# Nanobody substitutions against a Rhodococcus integron gene cassette protein

Target sequence: MSTTATEIATWMTDIITTEHKVTQTDMVDAIEAKFGPEWTYVNDNDHVSIDRAVLREFRKAHRGGVKWDREDRAWYVDDTAAAEGTDSETTGN

Starting nanobody: EVQLVESGGGVVQPGGSLRLSCAASGFTFDDYYMSWVRQAPGKGPEWVSSISRRGLITLYADSVKGRFTISRDNSKNTLYLQMNSLRPEDTALYYCARDDGGRGIRSRGLGNYHSSQGTLVTVSS

Backbone model:
Amino acid sequence: MSTTATEIATWMTDIITTEHKVTQTDMVDAIEAKFGPEWTYVNDNDHVSIDRAVLREFRKAHRGGVKWDREDRAWYVDDTAAAEGTDSETTGN
Amino acid sequence: EVQLVESGGGVVQPGGSLRLSCAASGFTFDDYYMSWVRQAPGKGPEWVSSISRRGLITLYADSVKGRFTISRDNSKNTLYLQMNSLRPEDTALYYCARDDGGRGIRSRGLGNYHSSQGTLVTVSS
């Protein structure tokens, strides 16, 4: 079960990286089509969401390289996230 | 000077197959989701299928799932719709549409740029 969640999370990361931007709604539909509806659920706001174990593994897998666009409700890739993770020039100038 | 030109329509018997093409020009094809939309006589437009920029995500209306396959060839700036097991209910003017925004794929095609001509598919016994 955890191995399957890791597989889906890795696949999500690959999709977003290749497509550059994918809405949450499109990702839900893609996961249901490839892996089945047991990996999505209807939340309290009547929106379909991705299984929590998958999202947890997804956050580990991309390590900040994938960003969230609140207005478009979409994941995207951005070079700035990687640069922020290595910004050591804040050391005292 | 955005242009979308559909072809491949025709008259077929129920159970037959057709392959539609949509040739795109005047924009960077690879940057856009694309959709197929159809309009039957006397009815409003109906979304049929959409495909993501690189083709990794495809979606279909329930009425066509398992029978239609959307694809794209970005090297040829061309969108395709393979239609199998055609039914009389599939009779419509089919057109492709370019998505002008980052919204969800399900609403795409119905308010976006499209050719006014389309390609006519008639399924009749």
């Amino acid at each position: 079960m955890s191995t399957t969640a890791t597989e889906i999370a890795t696949w999500m990361t690959d999709i977003i990286t290749t497509e550059h931007k994918v809405t949450q709604t499109d990702m839900v539909d893609a996961i249901e089509a490839k892996f089945g509806p047991e990996w999505t659920y209807v939340n309290d706001n009547d929106h379909v969401s991705i299984d929590r174990a998958v999202l947890r593994e997804f956050r580990k897998a991309h390590r900040g390289g994938v960003k969230w666009d609140r207005e478009d409700r979409a994941w995207y890739v951005d070079d700035t996230a990687a640069a922020e993770g290595t910004d050591s020039e804040t050391t005292g100038n | 000077e955005v242009q979308l030109v559909e072809s491949g329509g025709g008259v077929v018997q129920p159970g037959g197959s057709l392959r539609l093409s949509c040739a795109a020009s005047g924009f960077t094809f690879d940057d856009y989701y694309m959709s197929w939309v159809r309009q039957a006589p006397g009815k409003g437009p109906e979304w049929v299928s959409s495909i993501s920029r690189r083709g990794l995500i495809t979606l279909y209306a329930d009425s066509v799932k398992g029978r239609f396959t959307i694809s794209r060839d970005n090297s040829k700036n061309t969108l395709y719709l393979q239609m199998n097991s055609l039914r009389p209910e599939d009779t419509a003017l089919y057109y492709c549409a370019r998505d002008d925004g980052g919204r969800g794929i399900r609403s795409r095609g119905l308010g976006n740029y499209h050719s006014s001509q389309g390609t006519l598919v008639t399924v009749s016994s």

The site on this integron gene cassette protein spans helix residues I15, T18, E19, T25, D26 and D29, strand residues K21, V22 and T23, and loop residues E71 and D72. It is acidic, with a hydrophobic patch at I15 and V22. The starting nanobody contacts it through CDR2 and CDR3. Numbering is sequential along each chain and follows no antibody scheme.

All structures and outcomes here come from computed models of the complex, not from measurements. Each mutant is made from and compared with the incumbent, the best design so far.

## L to R at position 59

This CDR2 mutant ranks lower than the starting design. Binder L59 rests against target D29, so arginine might seem a natural partner, but the model finds no reliable pose for it. Opposite charge alone is apparently not enough.

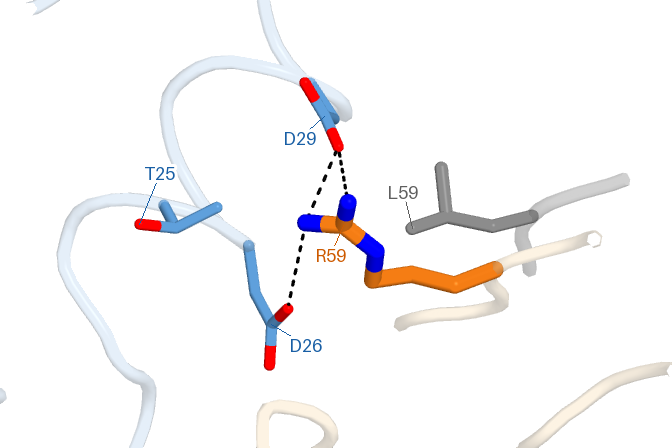
L to R at position 59, with the old side chain gray, the new one orange, and target T25, D26 and D29 blue. Dashes in these pictures mark polar contacts in a single prediction; a bond that most other predictions lack is treated as absent in the text.

## I to Y at position 57

Predicted affinity decreases with this CDR2 substitution. Binder I57 fits against target I15, V22 and A30, whereas the mutant cannot be placed with confidence. Tyrosine may be too large or too polar for that patch.

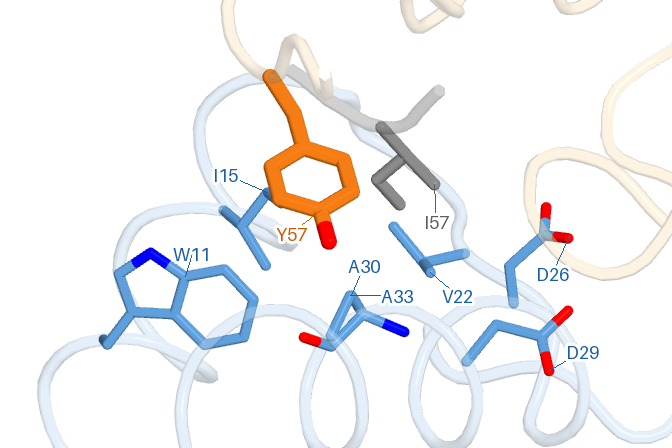
I to Y at position 57, with target W11, I15, V22, D26, D29, A30 and A33.

## R to Y at position 53, R to S at 54, G to M at 55

This CDR2 mutant is less likely to bind, by the model. In the incumbent, R53 and R54 make backbone hydrogen bonds to target E19, which G55 only grazes. R53 also bonds to the backbone of target K21, and R54 lies against target T18 and E19. The mutant has no dependable pose, and no single substitution can be blamed.

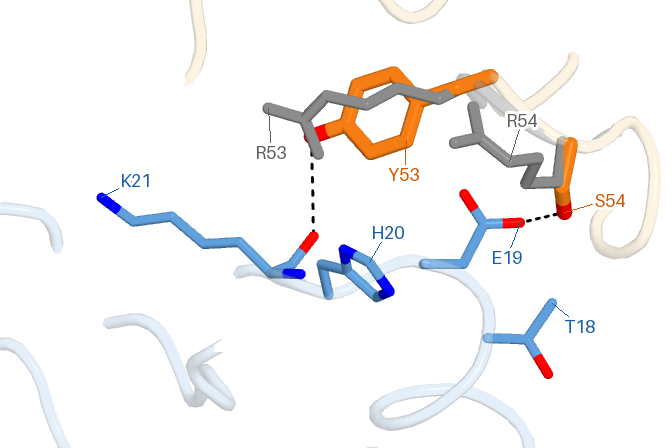
R to Y at position 53 and R to S at 54, with target T18, E19, H20 and K21.

## S to K at position 52

Lysine at this CDR2 position ranks lower. Binder S52 hydrogen-bonds to target E19, and although lysine could pair with that carboxylate, no convincing complex emerges. A long, flexible cation may fit poorly here.

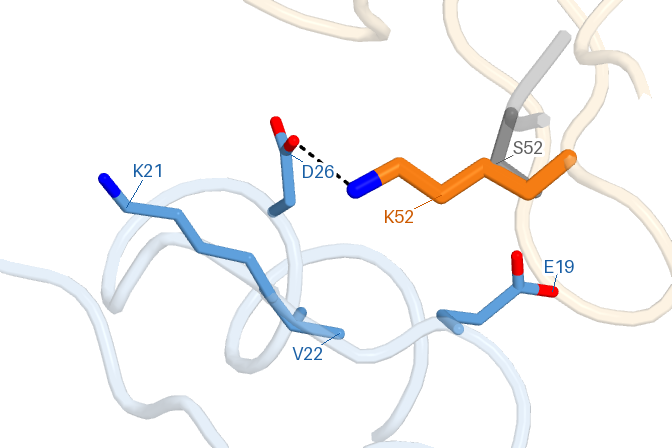
S to K at position 52, with target E19, K21, V22 and D26.

## S to D at position 52, R to W at 53, L to D at 59

Together these substitutions decrease predicted affinity. The original residues hydrogen-bond to target E19 and K21 and touch target D29, while the mutant's placement is uncertain. New carboxylates beside E19 and D29 could be repelled, but their effect cannot be separated from the tryptophan's.

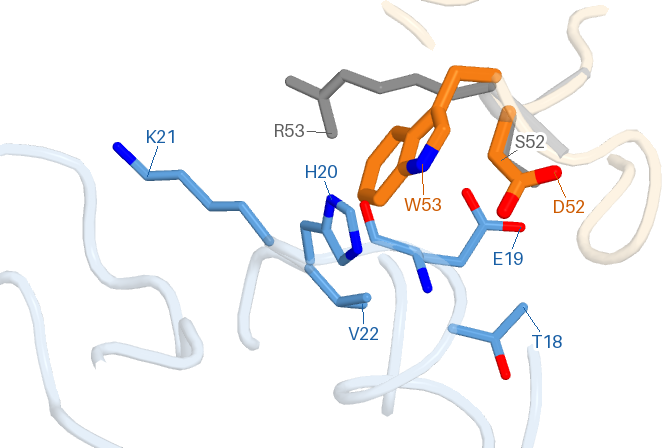
R to W at position 53 and S to D at 52, laid onto the incumbent's pose, with target T18, E19, H20, K21 and V22.

## S to R at position 52, R to N at 103, I to Y at 105

The mutant ranks lower, so the starting design remains the incumbent. Besides S52, it replaces two CDR3 residues: R103, which brushes target T23, and I105, which meets target D26 through packing and a backbone hydrogen bond. Without a trustworthy new pose, the cause is unresolved.

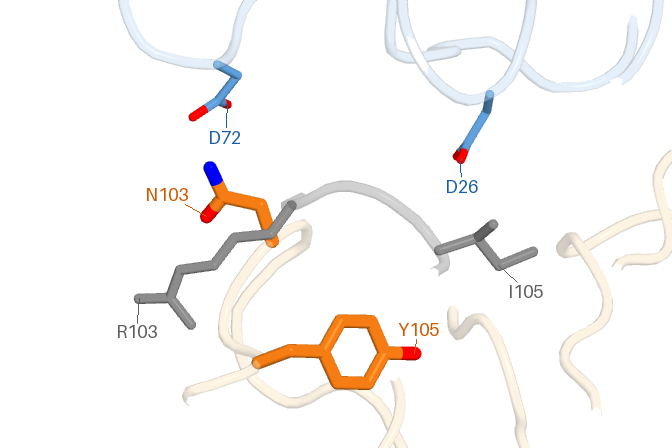
I to Y at position 105 and R to N at 103, laid onto the incumbent's pose, with target D26 and D72.

## S to Y at position 52

Predicted affinity increases, and this mutant becomes the incumbent. Where serine hydrogen-bonds to target E19, tyrosine lies across target E19, V22 and D26 and hydrogen-bonds to D26. The broader contact appears to outweigh losses in CDR3, where binder I105 lets go of target D26 and binder R106 loses its salt bridge to target D29.

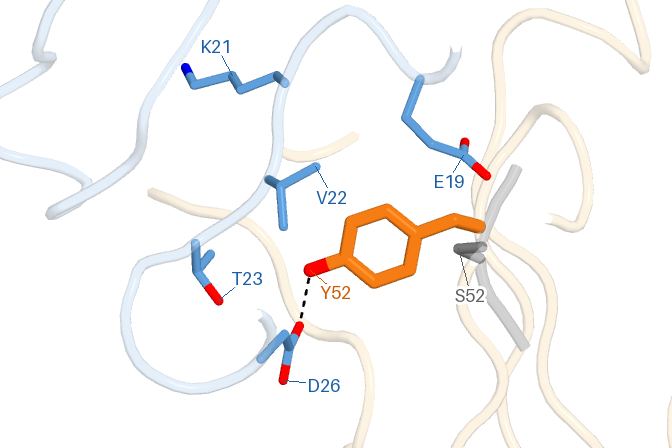
S to Y at position 52, with target E19, K21, V22, T23 and D26.

## Y to R at position 52

Arginine makes the design far less likely to bind, by the model. The tyrosine's contacts with target E19, V22 and D26 give way to an uncertain pose. As with lysine, positive charge seems a poor fit despite the nearby acids.

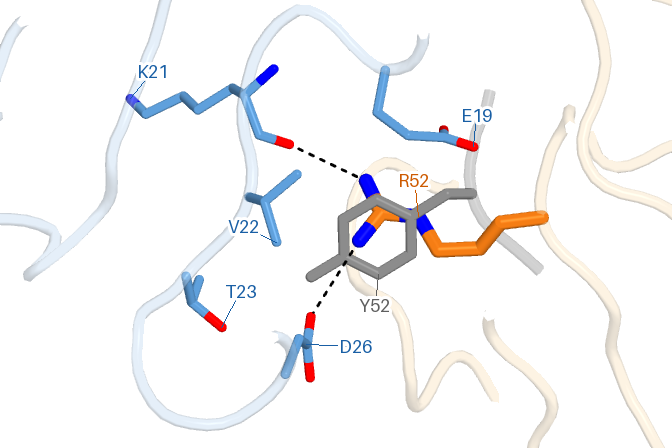
Y to R at position 52, with target E19, K21, V22, T23 and D26.

## G to P at position 102

This CDR3 mutant ranks higher and is carried forward. Glycine has no consistent contact, while proline sits against target T23 on the strand. Its ring adds packing surface and may also stiffen the loop in a useful shape.

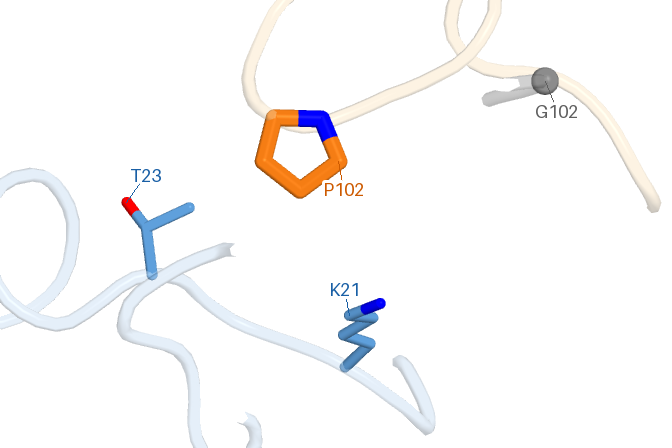
G to P at position 102, with the old binder laid onto the new pose beside target K21 and T23.

## Y to R at position 52, with P102 present

Predicted affinity again decreases sharply. In this incumbent, Y52 keeps its earlier contacts and also hydrogen-bonds to the backbone of target T23. The arginine mutant has no reliable pose, so the proline does not rescue it.

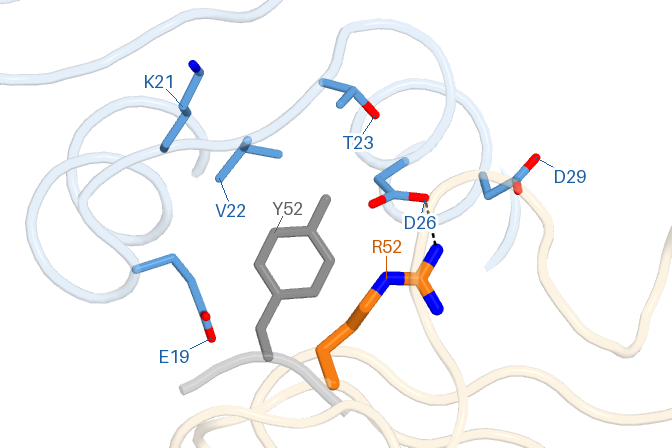
Y to R at position 52, with target E19, K21, V22, T23, D26 and D29.

## R to H at position 54

The mutant ranks about level with the incumbent and is not kept. Histidine loses arginine's packing against target E19 but retains the backbone hydrogen bond to it and the contact with target T18. This suggests that arginine's side chain is not essential here.

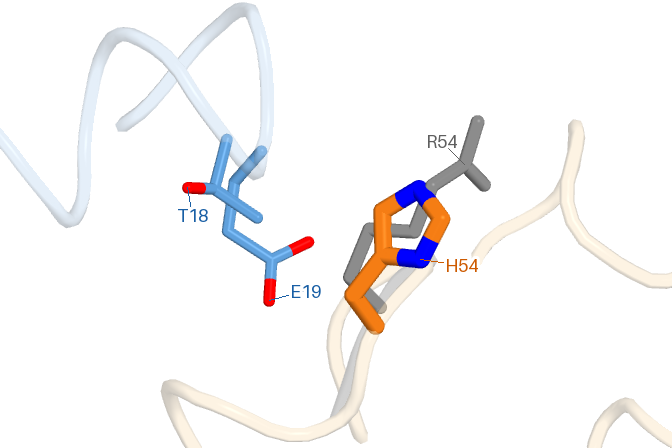
R to H at position 54, with target T18 and E19.

## Y to F at position 52

Phenylalanine ranks far lower. It keeps the ring but lacks the hydroxyl available for Y52's hydrogen bonds to target D26 and the T23 backbone, and the model cannot settle on a pose. Ring packing alone therefore seems insufficient.

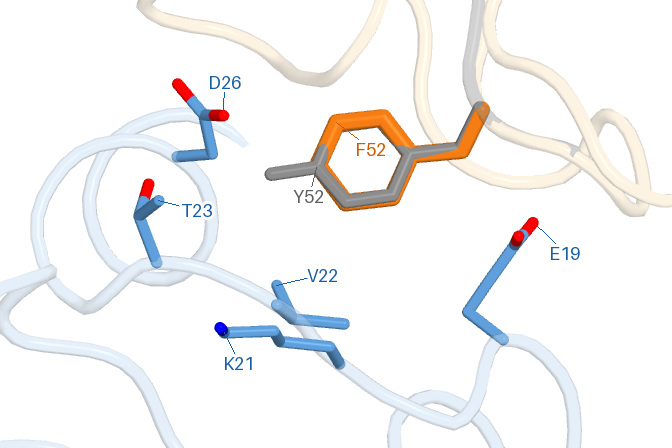
Y to F at position 52, laid onto the incumbent's pose, with target E19, K21, V22, T23 and D26.

## R to P at position 53

By the model, this mutant is more likely to bind, and it becomes the incumbent. Binder R53 hydrogen-bonds with target E19, whereas proline only skims it, so the contacts do not explain the gain. Proline may help shape CDR2 beside Y52.

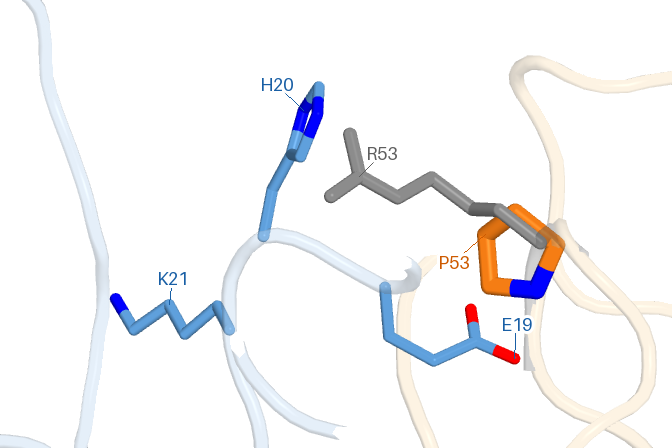
R to P at position 53, with target E19, H20 and K21.

## D to E at position 30, R to K at 54, G to N at 101

Predicted affinity increases, and all three substitutions are kept. Binder position 30, in CDR1, makes no stable contact before or after, and K54 preserves arginine's contacts with target T18 and E19. In CDR3, N101 adds a hydrogen bond to target D72 where glycine has no steady partner.

Nearby, binder P102 gains packing against target K21, while binder R103 forms a salt bridge with target E71 and leans on D72. Reaching this acidic loop plausibly explains the gain, though no mutant isolates the substitution responsible.

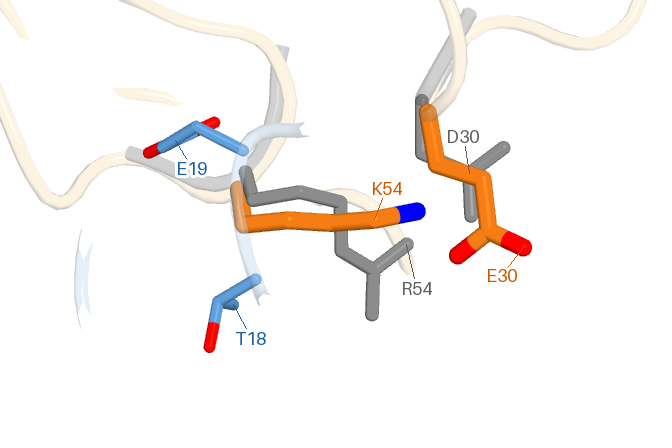
R to K at position 54 and D to E at 30, with target T18 and E19.

## L to T at position 59

Threonine ranks lower, and leucine stays. Both touch target D26 in these complexes, so a change of partner is not the explanation. The smaller, more polar side chain may simply pack less well.

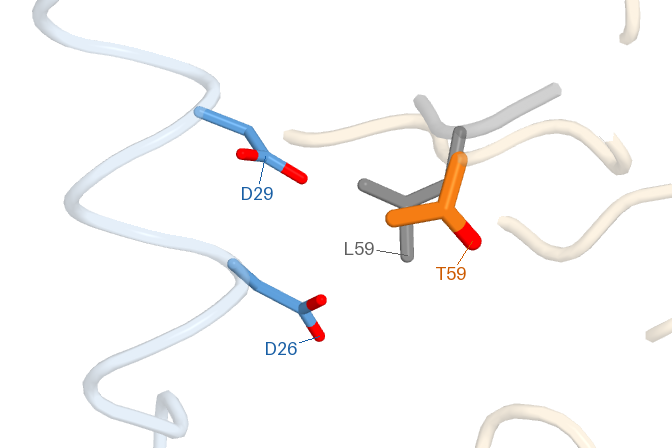
L to T at position 59, with target D26 and D29.

## L to A at position 56

This CDR2 substitution decreases predicted affinity and is dropped. Alanine keeps the backbone hydrogen bond to target E19 and still touches target I15 and E19, but loses leucine's contact with target T18. Leucine's length probably covers the helix better.

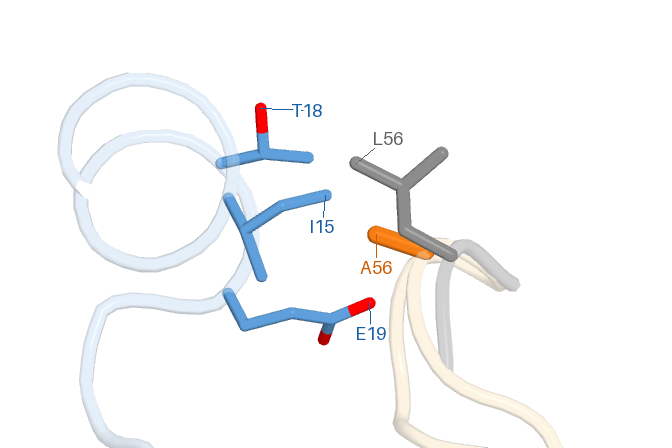
L to A at position 56, with target I15, T18 and E19.

## The final design and what the target favors

The best design carries E30, Y52, P53, K54, N101 and P102. It ranks far higher than the start, and its interface is predicted with confidence.

Final nanobody: EVQLVESGGGVVQPGGSLRLSCAASGFTFEDYYMSWVRQAPGKGPEWVSSIYPKGLITLYADSVKGRFTISRDNSKNTLYLQMNSLRPEDTALYYCARDDNPRGIRSRGLGNYHSSQGTLVTVSS

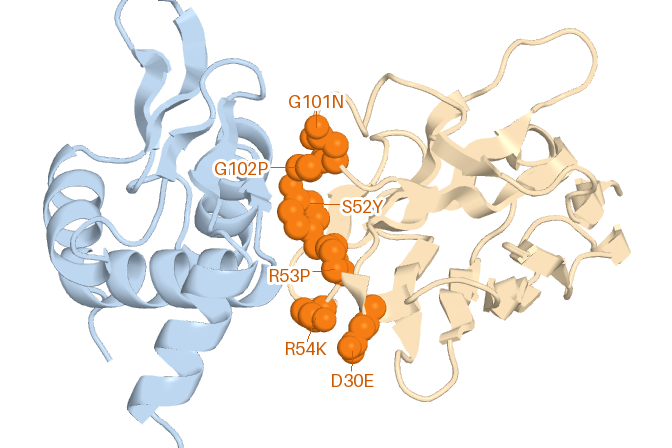
The final complex, with the target pale blue, the binder pale orange, and side chains that differ from the start as orange spheres.

The predictions favor tyrosine at binder position 52, packing across target E19, V22 and D26 and hydrogen-bonding to D26 and the T23 backbone. Proline suits position 53. The binder backbone at 54 to 56 hydrogen-bonds to target E19, with lysine, arginine or histidine tolerated at 54. Aliphatic side chains are preferred at 56, 57 and 59, where leucine, isoleucine and leucine cover target I15, T18, V22 and D26. In CDR1, Y33 bonds to the backbone of target K21.

In CDR3, the favored arrangement has P102 against target K21 and T23, and N101 bonded to target D72. Positive charge fits in this loop: in the final model, binder R103 forms salt bridges with target E71 and D72, and binder R106 with target D26 and D29.

The predictions argue against lysine, arginine or phenylalanine at binder position 52, alanine at 56, tyrosine at 57, and arginine or threonine at 59. Acidic as the site is, they favor close packing and well-placed hydrogen bonds over extra positive charge in CDR2.